# Mutations in a nanobody directed at thioredoxin

A tryptophan lies just ahead of the catalytic cysteines of thioredoxin, offering a binder a broad aromatic surface. The nanobody examined here was designed against the site around it. All structures and binding effects described below were inferred by computation, not observed in experiments.

Thioredoxin, the target: MSVIEIKTKSDFDTLIKKTPFVAVQAHATWCGPCKAISPMFNKHAASLAIENTYAFARFDTDEVPDLAQEFGIRSIPAFFLFENGEKTSNLSGANPPALKKAVESLSEKAKAEGGKISTNEEF

Starting nanobody: QLQLVESGGGLVQAGGSMRLSCAASGSIIYYRMGWHRQAPGKQRELVAAIEGGKLRYDDSVKGRFTISRDNTKNTVYLQMNSLKVEDTAVYYCARVQWNNYRALWYWGQGTQVTVSS

A model of the two together, with the target as the first chain:
Amino acid sequence: MSVIEIKTKSDFDTLIKKTPFVAVQAHATWCGPCKAISPMFNKHAASLAIENTYAFARFDTDEVPDLAQEFGIRSIPAFFLFENGEKTSNLSGANPPALKKAVESLSEKAKAEGGKISTNEEF
Amino acid sequence: QLQLVESGGGLVQAGGSMRLSCAASGSIIYYRMGWHRQAPGKQRELVAAIEGGKLRYDDSVKGRFTISRDNTKNTVYLQMNSLKVEDTAVYYCARVQWNNYRALWYWGQGTQVTVSS
Repeated sequence: MSVIEIKTKSDFDTLIKKTPFVAVQAHATWCGPCKAISPMFNKHAASLAIENTYAFARFDTDEVPDLAQEFGIRSIPAFFLFENGEKTSNLSGANPPALKKAVESLSEKAKAEGGKISTNEEF
Repeated sequence: QLQLVESGGGLVQAGGSMRLSCAASGSIIYYRMGWHRQAPGKQRELVAAIEGGKLRYDDSVKGRFTISRDNTKNTVYLQMNSLKVEDTAVYYCARVQWNNYRALWYWGQGTQVTVSS
């Protein structure tokens, strides 16, 4: 699964409403540390995302300033983790070990949620 | 610490011109410098930025606004021509400072620009 590019605040609101777990990166095209960590975020999306359950998304703070204000962005890159529409954690800066730990921890919750659904119903 | 002080705002008639200045208490030469604006009831948004020899403008101001700087005076300018009522906002100067870990905005206090029809 690839990283979803959020172009509007409405796109973001729709995503977290329909998706139980979401990891979001805030970035900008001129931001060197953002460029350095974005490939790792992309790799996590490819390995951890689960259709309809765990999505990875990104937005540009210059292109979506209302979302940046809502998140209280003071520095980038920044990462925000959502569970059932509510922000449950955030990270600041290009810190690969911290990012990996955070998105993998959320993956474990997403797998458990998917397991409950699959176990209870034959799909 | 770093101080950014905007000046030059005020009331201007539509079609007019105005130049904003941003005086920095420290060097600006190696940083991304920018102007952002916040209209009443709206979020702060990028207007123009300068980093090295590269310039960026929001589409709504291209051809009307020009960002420039004087590195010896640690001052950034925004020349605003052909002003429209929709340009009415508080204009903020920003310096972006970063290391290998993150990029951080430092903001001025803002200067009001009011464009009357």

Residues are numbered sequentially along each chain, not by an antibody scheme. Initially, the binder's Arg32 in CDR1 and Val96, Trp98, Ala103 and Trp105 in CDR3 surrounded target Trp30. Binder Tyr101 and Ala103 made backbone hydrogen bonds to target Ala94 and Ile76, respectively, and Arg56 in CDR2 formed a salt bridge with target Asp62.

Each mutant was made from, and compared with, the best design so far, called the template.

## Y101L

Tyr101 in CDR3 rested against target Ala94, in addition to their backbone hydrogen bond. Replacing it with leucine was computed to be highly unfavorable. The mutant could not be placed reliably on the target, so its contacts were unknown. A short, branched side chain may fit this surface poorly.

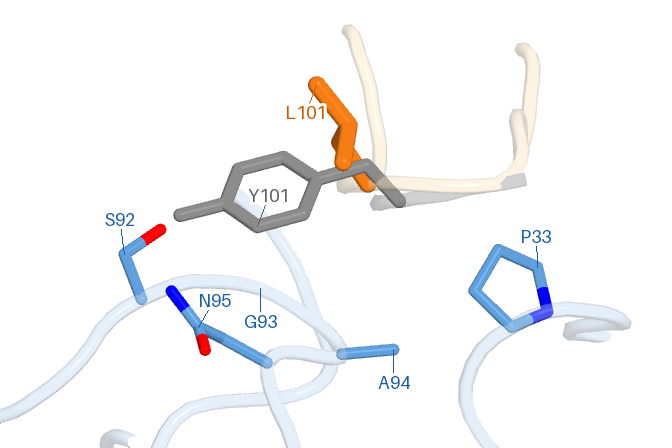
Y101L, overlaid on the template's pose, with the old side chain gray, the new one orange, and target Pro33 and Ser92 to Asn95 blue. Dashes in these pictures mark polar contacts in a single prediction; some don't hold up in repeat predictions, and the text doesn't count them.

## N100Y

Binder Asn100, which only grazed target Pro33 and Ala94, was changed to tyrosine. Predicted affinity decreased. No dependable binding arrangement emerged, leaving open why this template handled the ring poorly.

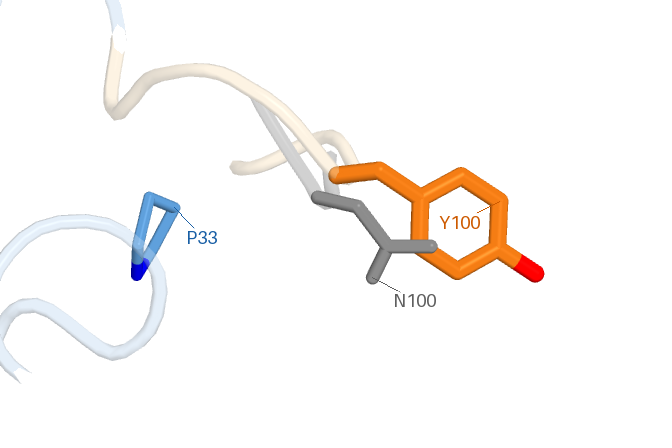
N100Y beside target Pro33.

## N99S

Serine replaced Asn99, a CDR3 residue in marginal contact with target Pro33. The mutant was expected to be a weaker binder. Its position on the target was uncertain, but with so little contact to lose, an effect on loop shape seemed plausible.

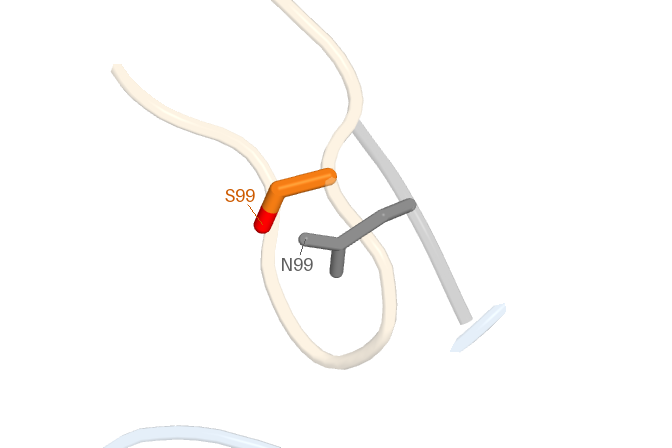
N99S, with no target residue near enough to draw.

## N99T

The same binder asparagine, at the edge of target Pro33, was changed to threonine. Predicted affinity decreased sharply, and again the complex could not be modelled with confidence. Since neither small hydroxyl residue could stand in for it, asparagine may support a backbone turn that suits β-branched threonine especially badly.

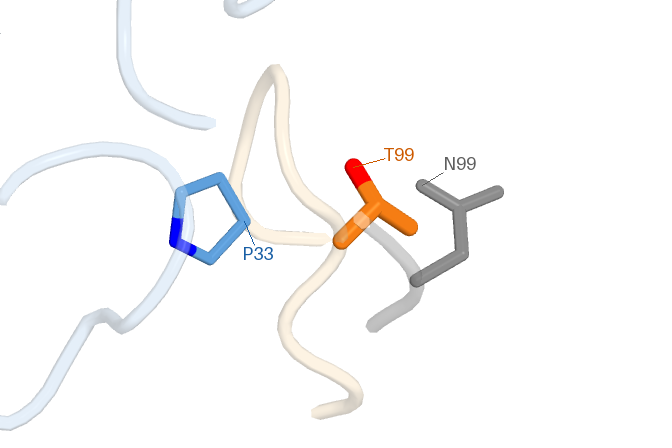
N99T near target Pro33, overlaid on the template's pose.

## N100E

Glutamate took the place of binder Asn100, which lightly touched target Pro33 and Ala94. The mutation was computed to be favorable, and this mutant became the template. Glu100 touched the same residues just as lightly, while binder Trp98 exchanged its contact with target Trp30 for one with Gly32. The loop may have settled differently, but the contacts did not explain the gain.

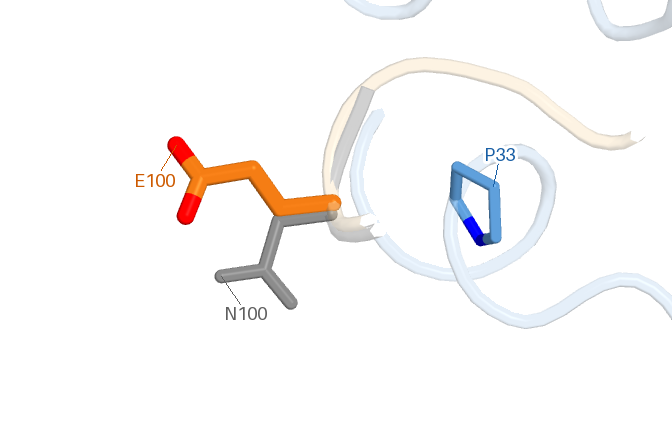
N100E beside target Pro33.

## L104E

Leu104 in CDR3, which lay against target Ser75, was changed to glutamate. Predicted affinity increased greatly, and the mutation was carried forward with N100E.

Glu104 still lay against Ser75. Elsewhere, framework Glu45 gained contact with target Pro65, and binder Trp98 lost its contacts with target Gly32 and Pro33. A carboxylate probably suits the polar surroundings of target Ser75 and the positively charged Arg74 better than a hydrocarbon does, although no salt bridge appeared there.

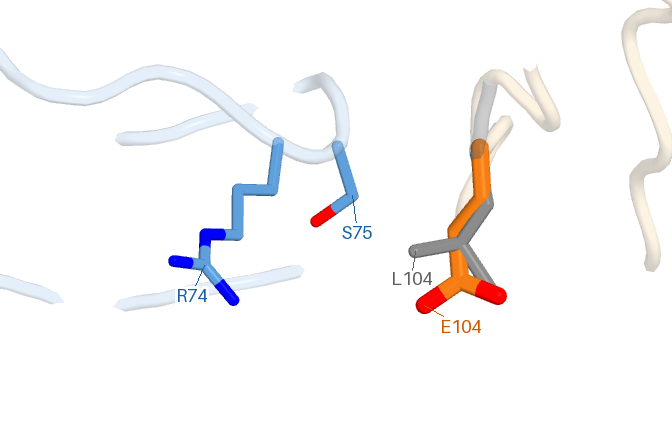
L104E with target Arg74 and Ser75.

## W98F

Binder Trp98, now without a persistent target contact, was replaced by phenylalanine. Predicted affinity was essentially unchanged, and the template was kept. Phe98 reached target Trp30, binder Arg56 packed against target Asp62, and binder Trp105 gained a backbone hydrogen bond to target Arg74. Added contacts were thus no guarantee of a better prediction.

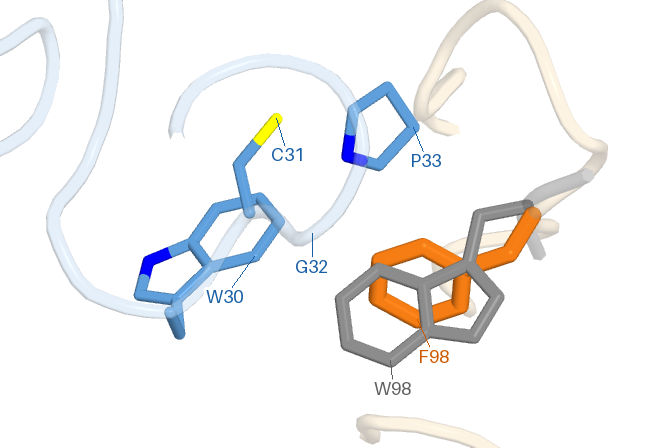
W98F with target Trp30, Cys31, Gly32 and Pro33.

## E100W

Tryptophan was substituted for binder Glu100, which skimmed target Pro33 and Ala94. A much weaker binder was expected. The mutant had no trustworthy placement on the target; perhaps the bulky indole disturbed a loop that already carried Trp98.

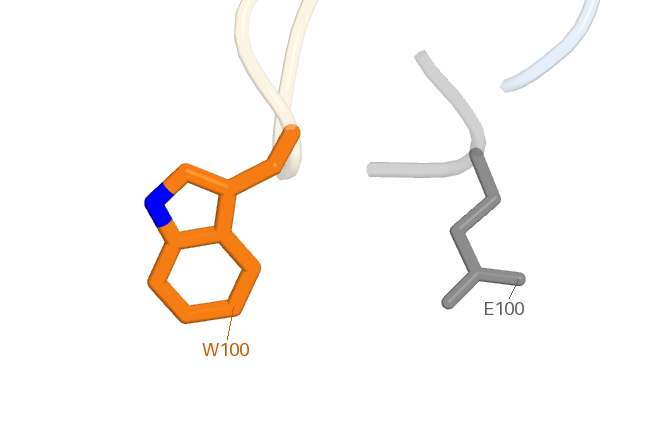
E100W, overlaid on the template's pose, with no target residue within drawing distance.

## E51R

Glu51 in CDR2 made only glancing contact with target Trp30. Reversing its charge with arginine was computed to be unfavorable. Arg51 made no lasting target contact, although binder Arg32 gained a salt bridge to target Asp62. Another positive charge on a binder face already bearing Arg32 and Arg56 may have cost more than that bridge returned.

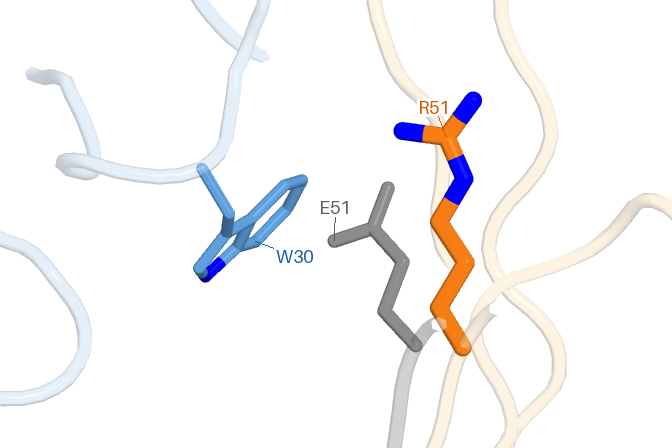
E51R beside target Trp30.

## Y101H

Binder Tyr101, whose backbone was hydrogen-bonded to that of target Ala94, was changed to histidine. A large decrease in predicted affinity followed. Yet His101 kept that bond and added another to the Ala94 backbone, while binder Arg56 packed against target Asp62. These contacts did not account for the loss, though a smaller, more polar ring may be a poor match for this largely nonpolar patch.

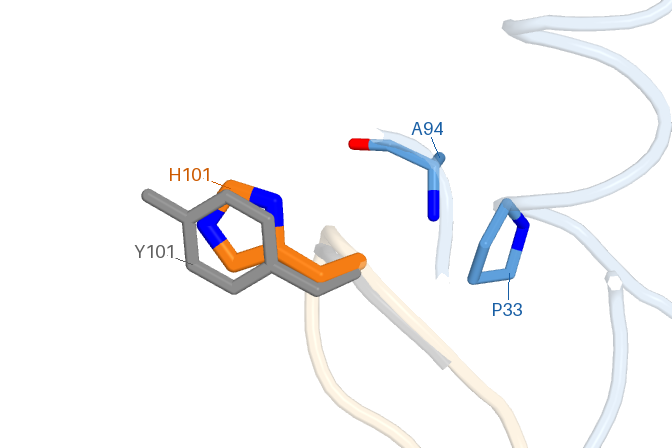
Y101H with target Pro33 and Ala94.

## W98M

Methionine replaced binder Trp98, which had no stable hold on the target. The mutant was expected to be a stronger binder and became the template, retaining N100E and L104E.

Met98 packed against target Trp30, Cys31 and Pro33. Its flexible, nonpolar chain probably followed the contour of the active-site segment better than a rigid ring could. Phenylalanine, in the same background, had reached only Trp30.

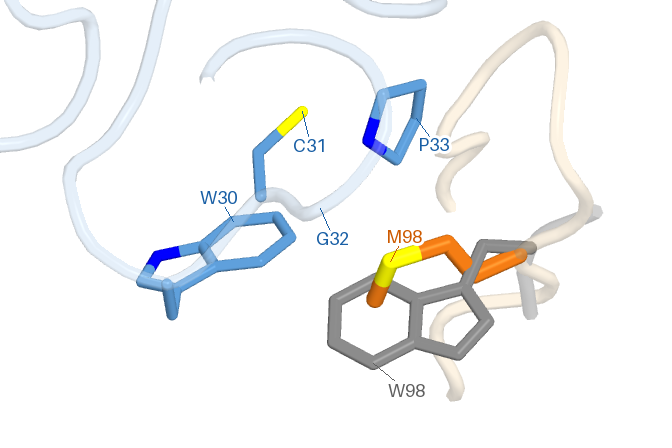
W98M with target Trp30, Cys31, Gly32 and Pro33.

## E100Y

Binder Glu100, still at the fringe of target Pro33 and Ala94, was changed to tyrosine. The mutation was computed to be roughly neutral and was not retained. Tyr100 made the same faint contacts. Tyrosine had been unfavorable here in the starting design, so its effect appeared to depend on the rest of the loop, which now carried Met98 and Glu104.

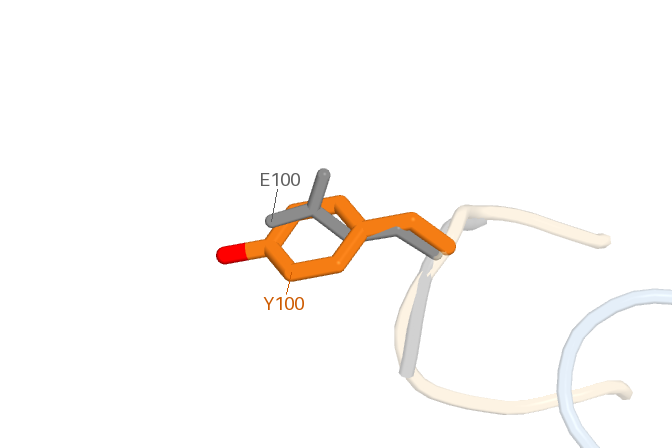
E100Y, with no target residue close enough to show.

## W105Y

Trp105 in CDR3 packed against target Trp30, Arg74, Ser75 and Ile76, and shared a backbone hydrogen bond with Arg74. With tyrosine in its place, predicted affinity decreased. Tyr105 preserved the hydrogen bond and the Trp30 contact but lost the packing along Arg74 to Ile76. The smaller ring apparently could not span both target loops.

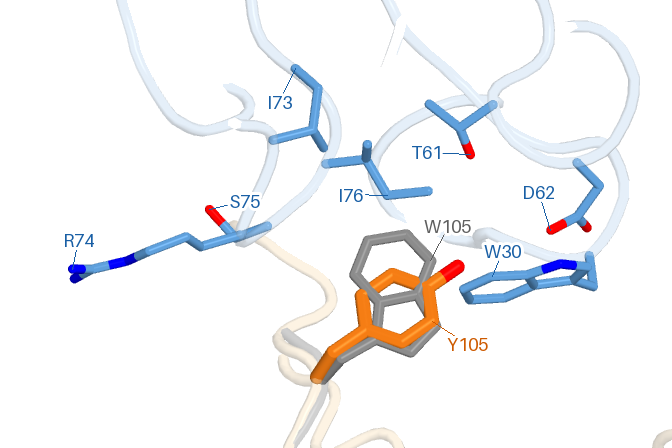
W105Y among target Trp30, Thr61, Asp62 and Ile73 to Ile76.

## W105I

Binder Trp105, bridging target Trp30 and the Arg74 to Ile76 stretch, was changed to isoleucine. This was computed to be strongly unfavorable. Ile105 kept only the backbone bond to Arg74. Framework Gln43 also lost contact with target Pro65 and Gln69, as did framework Glu45 with Pro65. The order of tryptophan, tyrosine and isoleucine suggested that a broad aromatic surface here helps seat the whole nanobody.

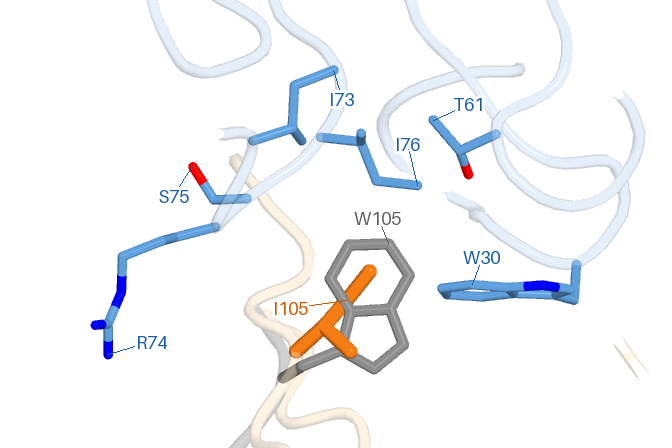
W105I among target Trp30, Thr61 and Ile73 to Ile76.

## E100Q

Glutamine replaced binder Glu100, which brushed target Pro33 and Ala94. The mutant was expected to bind about as well as the template, which was kept. Gln100 remained just as peripheral, implying that a negative charge was not needed here in this background.

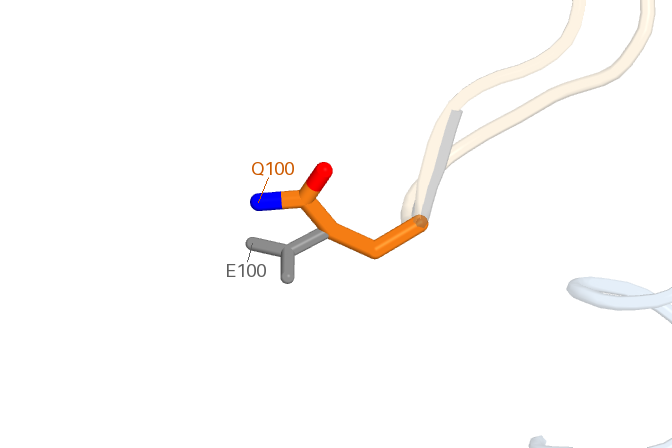
E100Q, with no target residue in drawing range.

## Y101M

Binder Tyr101, joined to target Ala94 by a backbone hydrogen bond, was changed to methionine. Predicted affinity hardly moved, and the template stood. Met101 kept the bond and packed against target Ala94 and Asn95. Its long, pliable side chain may supply a nonpolar reach that leucine and histidine lacked.

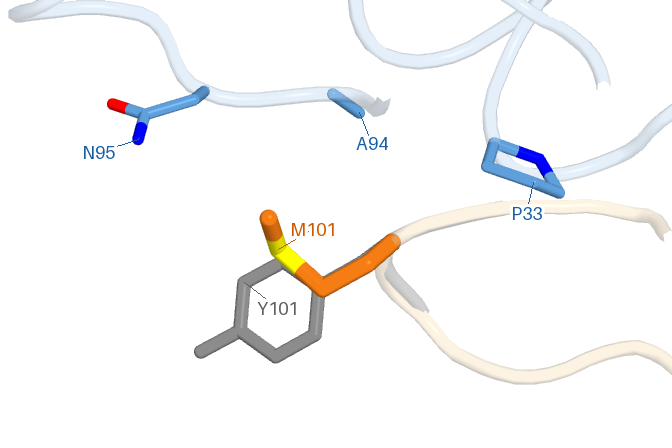
Y101M with target Pro33, Ala94 and Asn95.

## The design carrying W98M, N100E and L104E

The best design of the series combined W98M, N100E and L104E. It was expected to be a much stronger binder than the starting nanobody, and its interface was modelled with confidence.

Its sequence: QLQLVESGGGLVQAGGSMRLSCAASGSIIYYRMGWHRQAPGKQRELVAAIEGGKLRYDDSVKGRFTISRDNTKNTVYLQMNSLKVEDTAVYYCARVQMNEYRAEWYWGQGTQVTVSS

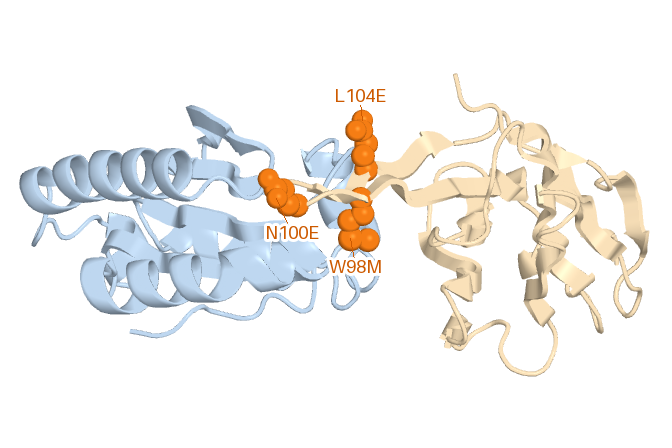
The whole complex, with thioredoxin pale blue, the nanobody pale orange, and the side chains changed by W98M, N100E and L104E as orange spheres.

The predictions favored a binder that enclosed target Trp30, using Arg32, Val96, Met98, Ala103 and Trp105. Tryptophan was the best residue tried at binder position 105, where it also reached the target's Arg74 to Ile76 loop. Flexible methionine was preferred to aromatic rings at 98, and glutamate was much preferred to leucine at 104, against target Ser75.

Around this core, binder residues 101, 103 and 105 made backbone hydrogen bonds to target Ala94, Ile76 and Arg74, respectively. Binder Arg102 hydrogen-bonded to target Ser92, binder Arg56 paired with target Asp62, and the framework rested on Asp62 and the helix bearing Pro65, though these supporting residues were not varied.

The predictions also favored keeping the binder's Asn99 and Glu51, with tyrosine or methionine at 101. Position 100 accepted glutamate, glutamine or tyrosine once Met98 and Glu104 were present. The choices to avoid, on computed affinity, were smaller side chains at 105, leucine or histidine at 101, serine or threonine at 99, tryptophan at 100 and arginine at 51.